Antibody side chains at a polar site on a helix-turn-helix protein

This site on a helix-turn-helix protein from Actinomycetes poses a problem of mixed chemistry. Arginines, serines and threonines lie alongside an aspartate, a leucine and exposed loop backbone. A binder must pull these polar groups away from water and repay the cost with hydrogen bonds, charge pairs or close packing.

Target sequence, possibly one domain of the protein: MTWKKLDQIRRENPVTDEEEYGQAYAEASLAFELARLVYGLRTQAGLTQTELARRMGTTQSSVARWESGGSLPTIDLLDRLGRAVDVRLELVASHHDPTSSKDSPSCAVAFGAR

Starting antibody Fv: VH: EVQLVESGGGLVQPGGSLRLSCAASEFTFDKYGMSWVRQAPGKGLEWVSVITTEGVTEYADSVKGRFTISRDNSKNTLYLQMNSLRAEDTGVYYCARDDNGALDYWGQGTLVTVSS VL: DIQMTQSPSSLSASVGDRVTITCQASQDVYNELNWYQQKPGKAPKLLIFDTSNLHTGVPSRFSASGSGTDFTFTISSLQPEDIATYYCHQMFGYPVTFGQGTRLEIK

Predicted structure:
Amino acid sequence: MTWKKLDQIRRENPVTDEEEYGQAYAEASLAFELARLVYGLRTQAGLTQTELARRMGTTQSSVARWESGGSLPTIDLLDRLGRAVDVRLELVASHHDPTSSKDSPSCAVAFGAR
Amino acid sequence: EVQLVESGGGLVQPGGSLRLSCAASEFTFDKYGMSWVRQAPGKGLEWVSVITTEGVTEYADSVKGRFTISRDNSKNTLYLQMNSLRAEDTGVYYCARDDNGALDYWGQGTLVTVSS
Amino acid sequence: DIQMTQSPSSLSASVGDRVTITCQASQDVYNELNWYQQKPGKAPKLLIFDTSNLHTGVPSRFSASGSGTDFTFTISSLQPEDIATYYCHQMFGYPVTFGQGTRLEIK
């Protein structure tokens, strides 16, 4: 999968209709979901991007990239984020049952703040 | 295409000052960070400073307290005020557009020579 | 500070050769690594950003990969116009730093 930053797409190809915008969004949807998570955790902690970057030992530009969907943060970086804002994170794997509205629990890994 | 043109370089004695300018065109200047990178004669690249779209600045340790990066978005111009210059500050100074850490377009550079 | 060490410092290769340059970080920089080309007497030019993404207009013979502390830059078939010095650049931590450069010459 070839990543394109949403900001890069917008600057290089200004959106002229909803179809083009929807396609760019879909191609970056995981990065967008993680971007929303990073933004939400930072703002709930009351931190600026610069303050979060300082706690994580990184640059404001790196935080901006993750929050804009321009780069996909690794699990290790999410772990550092969780510790920086004192939030417990979990990866949960569940069996999918298409005949049910609920997935069966399977296993989970905790990280971030503990 | 993105255009960046540095100016203000020259010969200066140790302890002197210079102000570099970087005129930007062909892009929306206030939507990008900007960086200065220098290169001593025959040597590699050394990052000097960055200014973000919000005006947050960072500096290499070797220039902290002596150099000041600034921007004037109404003039599409990036500046580097260099005070208390030293011989080791000699080199070509490039301005570069900073796209979230990647330096995607560079100017031609302006030469700064610090010599007695 | 995060130190970036390139290998080799210089090399000579023939037109058509596959060329590989490596870059090693003194600590984890994750995928926050870029590659630049500087031809003699010219400003640097971005080739690859975020480890492996080609910048606009960069020919497909250029590629790169890696993560963490170990990164590789490759020219699949060397062309005469590829004479340059190549730099890696980490953008994870301040001060952001470049490798010392790899000078590439044609035999």
């Amino acid at each position: 999968m070839t990543w394109k930053k949403l900001d890069q797409i917008r600057r290089e190809n200004p959106v002229t209709d909803e179809e083009e915008y929807g396609q760019a969004y879909a191609e970056a949807s995981l990065a967008f979901e993680l971007a929303r998570l990073v933004y939400g955790l930072r703002t709930q902690a009351g931190l600026t991007q610069t303050e979060l970057a300082r706690r994580m030992g990184t640059t404001q530009s790196s935080v901006a990239r993750w929050e804009s969907g321009g780069s996909l943060p690794t699990i290790d970086l999410l772990d550092r984020l969780g510790r920086a804002v004192d939030v417990r994170l979990e990866l949960v794997a569940s069996h999918h049952d298409p005949t049910s509205s609920k997935d069966s629990p399977s296993c989970a890994v905790a990280f971030g703040a503990r | 295409e993105v255009q960046l043109v540095e100016s203000g370089g020259g010969l200066v004695q140790p302890g002197g000052s210079l102000r570099l300018s970087c005129a930007a065109s062909e892009f929306t200047f206030d939507k990008y960070g900007m960086s200065w990178v220098r290169q001593a004669p025959g040597k590699g690249l050394e990052w000097v400073s960055v200014i973000t779209t919000e005006g947050v600045t960072e500096y290499a340790d070797s220039v902290k307290g002596r150099f000041t990066i600034s921007r004037d978005n109404s003039k599409n111009t990036l500046y580097l005020q260099m005070n208390s210059l030293r011989a080791e500050d000699t080199g070509v100074y490039y301005c570069a557009r900073d796209d979230n850490g990647a330096l995607d377009y560079w100017g031609q550079g302006t030469l700064v020579t610090v010599s007695s | 500070d995060i130190q970036m060490t390139q290998s080799p410092s210089s090399l000579s290769a023939s037109v058509g050769d596959r060329v590989t340059i490596t870059c090693q970080a003194s600590q984890d920089v994750y995928n926050e690594l870029n590659w630049y080309q500087q031809k003699p007497g010219k400003a640097p030019k971005l080739l690859i950003f975020d480890t492996s993404n080609l910048h606009t207009g960069v020919p497909s013979r250029f590629s790169a990969s890696g993560s963490g502390t170990d990164f590789t830059f490759t020219i699949s078939s060397l062309q005469p116009e590829d004479i340059a010095t190549y730099y890696c650049h980490q953008m994870f931590g301040y001060p952001v730093t470049f490798g010392q450069g790899t000078r590439l010459e044609i035999k």

The prefixes H: and L: mark the binder's heavy and light chains, and residues without a prefix belong to the target. Numbering runs sequentially along each chain and follows no antibody scheme. All structures and binding outcomes here are computed estimates, and none has been measured. Each mutant adds one substitution to the running best, which is initially the starting design.

1. Q: H:Asp99, in CDR-H3, forms a salt bridge with Arg11. Is the H:D99N mutant predicted to enhance binding to the target? A: No, predicted binding is essentially unaltered, and the running best stands. The neutral amide has no steady target contact, while L:Asp50 gains a salt bridge with Arg65. Either the Arg11 pairing is worth little or the new one offsets its loss.

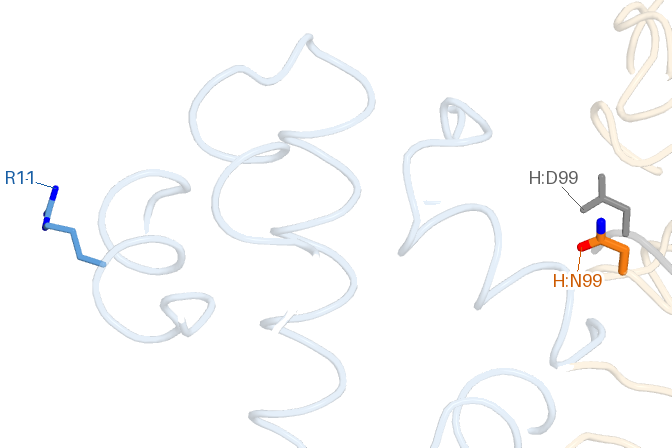
H:D99N near Arg11, with the old side chain in gray, the new one in orange and the target in blue. Dashes in these pictures mark polar contacts in a single prediction; a bond that most other predictions lack is treated as absent in the text.

2. Q: H:Asn100, in CDR-H3, packs against Arg65 and shares a backbone hydrogen bond with it. Suppose H:N100R were introduced. What would happen to predicted binding? A: Probably little change, so the substitution is dropped. Arginine keeps the backbone bond, lies against Arg11, Ser61 and Ala64, and hydrogen-bonds to Ser68. It also brings positive charge close to Arg11, which may cancel the value of its longer reach.

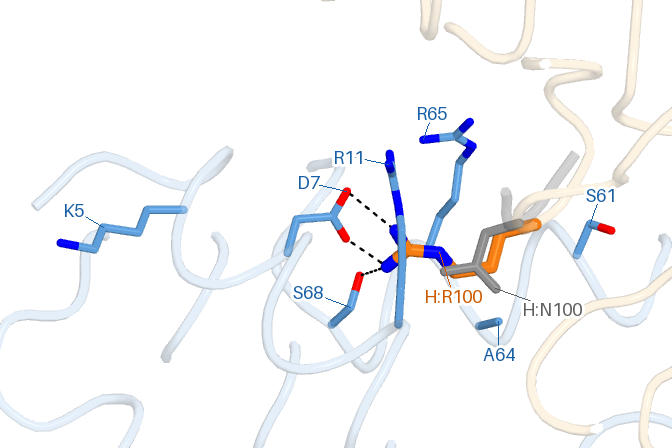
H:N100R with target residues including Arg11, Ser61, Ala64, Arg65 and Ser68.

3. Q: L:Val96, in CDR-L3, only grazes Thr59. Does L:V96I disrupt the modelled association with the target? A: No, the modelled association is about the same, and valine stays. Isoleucine makes equally slight contact with Thr59, so its extra carbon apparently finds nothing useful to fill.

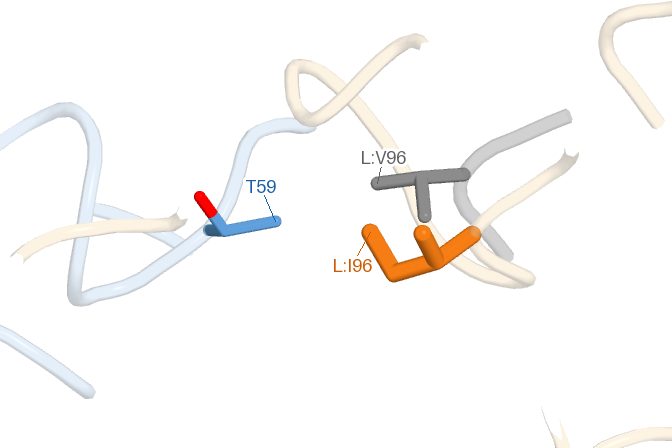
L:V96I beside Thr59.

4. Q: H:Gly101, in CDR-H3, lightly brushes Ser61 and Arg65. Can the H:G101E mutant out-bind the running best in the prediction? A: No, it ties and is set aside. Glutamate rests against Arg65 without forming a salt bridge. Elsewhere, H:Asp98 hydrogen-bonds to Ser61, H:Asn100 packs against that serine, and L:Glu32 hydrogen-bonds to Ser62. These polar contacts may only just repay the water they displace.

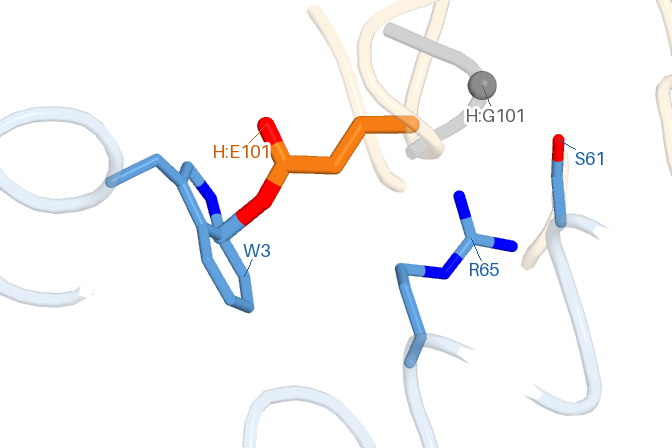
H:G101E with Trp3, Ser61 and Arg65.

5. Q: L:Phe92, in CDR-L3, packs against Thr58 and Leu77 and makes backbone hydrogen bonds with Thr58 and Thr59. Pick the word for the L:F92L mutant's predicted binding: stronger or weaker? A: Weaker, by a wide margin, so phenylalanine stays. The mutant cannot be placed on the target with confidence, leaving its contacts unknown. Leucine offers the same backbone groups, which suggests that the broad, flat ring is needed to seat the loop for those bonds.

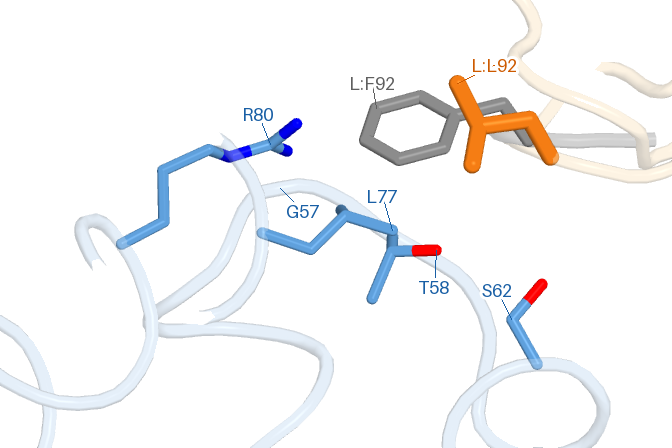
L:F92L with Gly57, Thr58, Ser62, Leu77 and Arg80.

6. Q: L:Met91, in CDR-L3, lies against Arg65 and has a backbone hydrogen bond with Thr59. Relative to the running best, would L:M91E be expected to raise or lower binding? A: Lower it, most likely, and methionine is retained. No reliable binding arrangement emerges. Although glutamate could in principle pair with Arg65, the position seems to need methionine's long nonpolar chain for packing. Burying a charge may add to the cost.

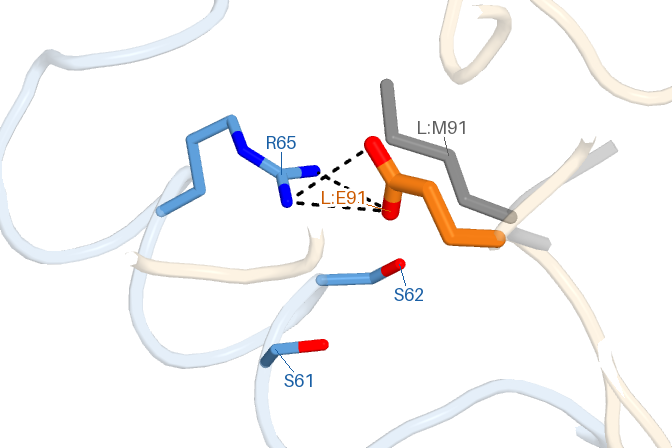
L:M91E with Ser61, Ser62 and Arg65.

7. Q: L:Tyr30, in CDR-L1, packs against Thr74, Asp76 and Leu77 and hydrogen-bonds to Asp76 and Arg80. Is the L:Y30E mutant predicted to enhance binding? A: No, it reduces predicted binding and is discarded. Its position on the target is too uncertain for contacts to be read. The likely cause is the loss of a ring that packs while presenting a hydroxyl, perhaps compounded by repulsion from Asp76.

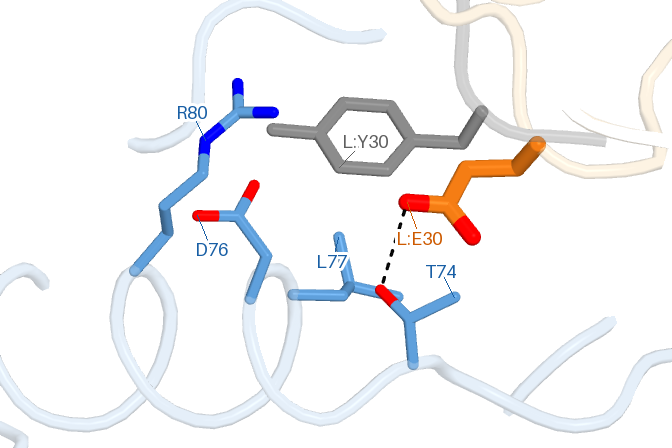
L:Y30E with Thr74, Asp76, Leu77 and Arg80.

8. Q: H:Tyr32, in CDR-H1, both packs against Arg11 and hydrogen-bonds to it. Suppose H:Y32H were introduced. What would happen to predicted binding? A: Probably very little, and the starting design remains the running best. The shorter histidine holds no lasting target contact. L:Asp50 picks up a salt bridge with Arg65, and L:Tyr30 stops packing against Asp76. As with H:D99N, a contact with Arg11 appears replaceable.

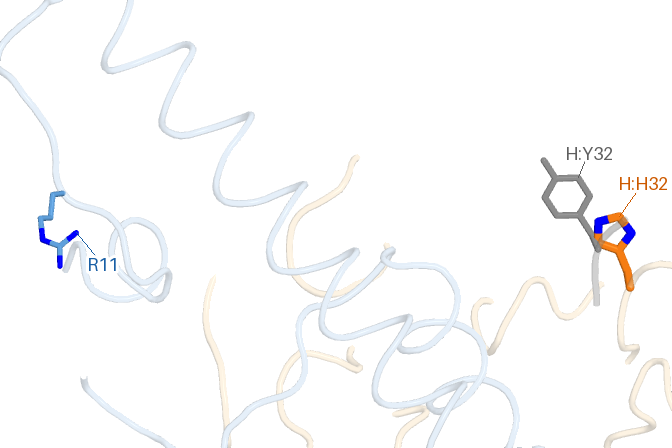
H:Y32H near Arg11.

9. Q: H:Asn100 still holds Arg65 through packing and a backbone hydrogen bond. Does H:N100L disrupt the modelled association? A: No, association is predicted to be promoted, and this mutant becomes the running best. Leucine preserves both contacts, and the framework residue L:Phe49 gains packing against Lys4. A plausible reason is that a nonpolar side chain sheds water cheaply against the hydrocarbon stem of Arg65, an advantage that neither asparagine nor arginine shares.

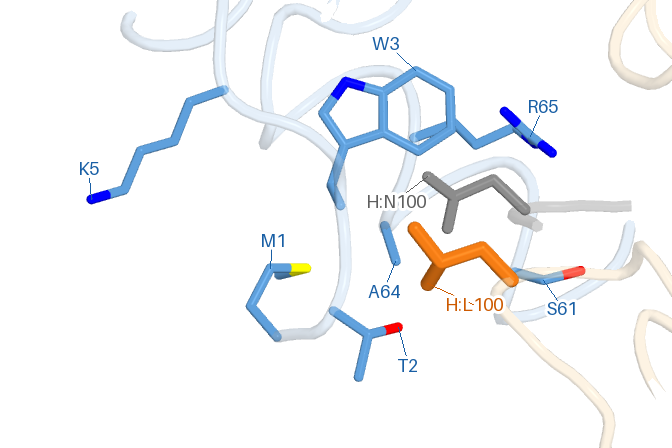
H:N100L with target residues including Trp3, Ser61, Ala64 and Arg65.

10. Q: In the running best, L:Tyr30 hydrogen-bonds to Asp76 and Arg80 and packs against Asp76 and Leu77. Can the L:Y30R mutant out-bind that design in the prediction? A: No, it falls far short, and tyrosine stays. The modelling yields no trustworthy complex. Arginine might pair with Asp76, but it would also approach Arg80. Since both charges fare poorly here, the shared loss of tyrosine's ring and hydroxyl is the simplest explanation.

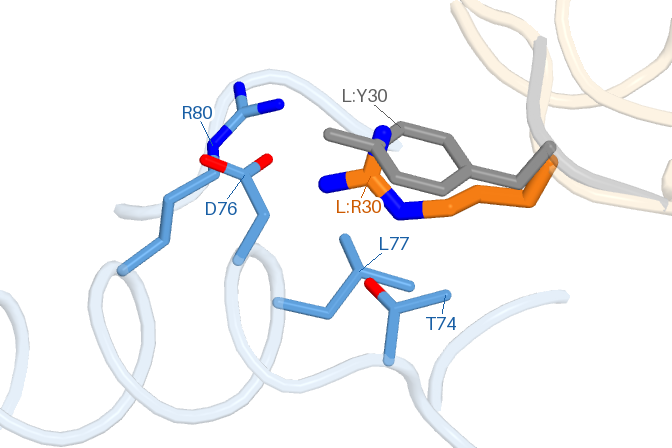
L:Y30R laid onto the earlier design's pose, with Thr74, Asp76, Leu77 and Arg80.

11. Q: L:Gly93, in CDR-L3, makes only glancing contact with Thr59. Is the L:G93Q mutant's predicted binding stronger or weaker? A: Neither; it is about equal, so glycine remains. Glutamine hydrogen-bonds to the backbone of Gly57, and L:Asn31 gains a bond to Ser71. Meanwhile L:Tyr30 loses its bond to Arg80 and L:Phe49 leaves Lys4. The gains and losses seem to balance.

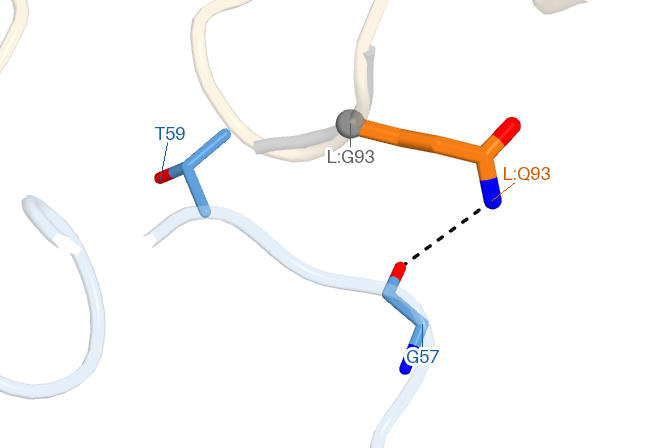
L:G93Q with Gly57 and Thr59.

12. Q: H:Lys31, in CDR-H1, scarcely reaches Thr2. Relative to the running best, would H:K31D be expected to raise or lower binding? A: Raise it, most likely, and the substitution joins H:N100L in the new running best. Aspartate makes no steady target contact. L:Glu32 gains a hydrogen bond to Ser62, while a salt bridge between H:Glu58 and Arg54 is lost, as is the packing of L:Phe49 against Lys4. These contacts do not explain the improvement. Reversing the charge may suit the site's arginines at longer range.

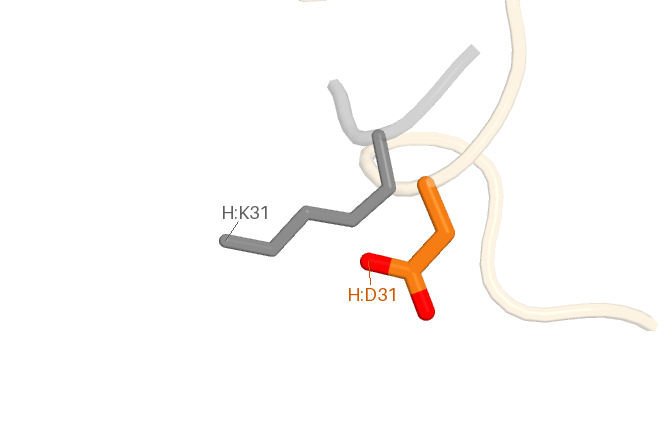
H:K31D, with no target residue near enough to be drawn.

13. Q: L:Met91 continues to pack against Arg65 and share a backbone hydrogen bond with Thr59. Is the L:M91A mutant predicted to enhance binding? A: No, predicted binding drops, and the mutant is not kept. Alanine preserves the Thr59 bond but loses the packing, and the binder shifts on the target. H:Leu100 loses its backbone bond to Arg65, while H:Thr52 settles against Gln60 and H:Glu54 bonds to the backbone of Gln49 and Thr50. Together with L:M91E, this suggests that methionine's packing helps hold the interface in place.

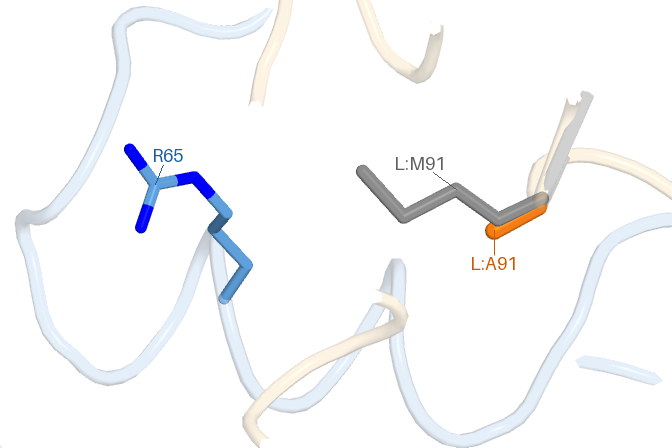
L:M91A beside Arg65.

14. Q: H:Gly55, in CDR-H2, has no stable contact with the target. Suppose H:G55D were introduced. What would happen to predicted binding? A: It would likely improve, and this mutant takes over as the running best. Aspartate also stays clear of the target, but its neighbors engage. H:Thr53 hydrogen-bonds to Gln60, and H:Glu54 packs against Gln49 and bonds to its backbone, although L:Tyr30 loses its bond to Arg80. The effect is probably indirect, through a steadier loop or the added negative charge.

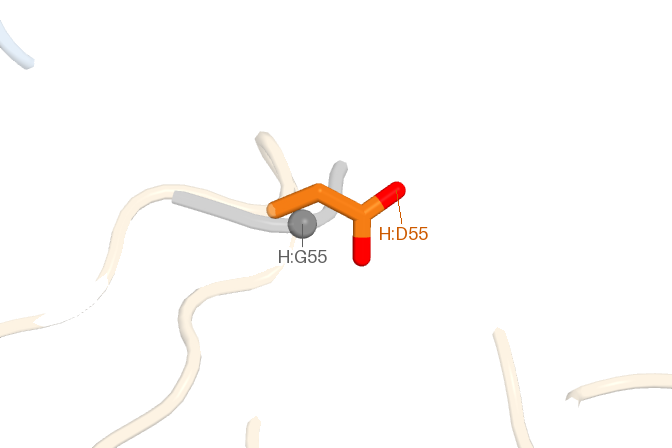
H:G55D, with no target residue within drawing range.

15. Q: L:Asn53, in CDR-L2, makes no persistent target contact. Does L:N53K disrupt the modelled association? A: No, the modelled association is essentially unaffected, and the running best stands. Lysine reaches the backbone of Gly70 with a hydrogen bond. One such bond from a flexible side chain probably gains little over contact with water.

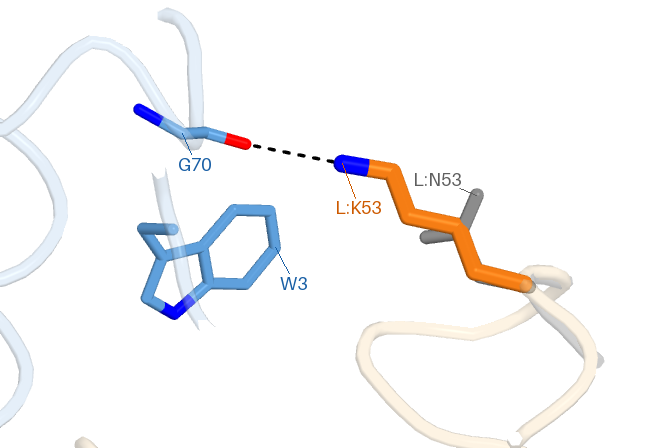
L:N53K with Trp3 and Gly70.

The best design overall carries H:N100L, H:K31D and H:G55D. It is predicted to bind far better than the starting design, and its interface is modelled with moderate confidence.

Final sequence: VH: EVQLVESGGGLVQPGGSLRLSCAASEFTFDDYGMSWVRQAPGKGLEWVSVITTEDVTEYADSVKGRFTISRDNSKNTLYLQMNSLRAEDTGVYYCARDDLGALDYWGQGTLVTVSS VL: DIQMTQSPSSLSASVGDRVTITCQASQDVYNELNWYQQKPGKAPKLLIFDTSNLHTGVPSRFSASGSGTDFTFTISSLQPEDIATYYCHQMFGYPVTFGQGTRLEIK

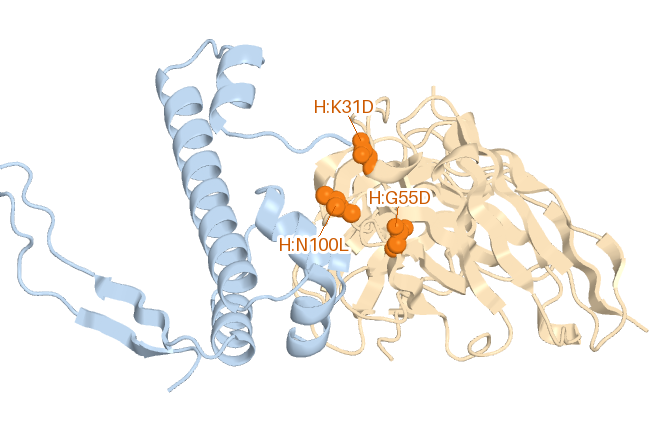
The whole final complex, with the target in pale blue, the binder in pale orange and the side chains that differ from the start as orange spheres.

For this target, the predictions favor a light-chain core of aromatic and nonpolar side chains. They call for tyrosine at L:30 against Thr74, Asp76 and Leu77, phenylalanine at L:92 against Thr58 and Leu77, and methionine at L:91 against Arg65, with CDR-L3 making backbone hydrogen bonds to Thr58 and Thr59. Arg65 also pairs with L:Glu32 and is best met at H:100 by leucine, of the residues tried, which reaches Trp3 as well in the final model.

Around this core, the predictions favor aspartate at H:31 and H:55, though neither holds the target directly. CDR-H2 supplies polar contacts to Gln49, Thr50 and Gln60, plus the H:Glu58 salt bridge with Arg54, seen again in the final model; the individual worth of these contacts is untested. The predictions argue against charges at L:30, an acid or a short side chain at L:91, and trading the ring at L:92 for leucine. They give little reason to pursue Arg11 or to add isolated hydrogen bonds at the edge of the interface.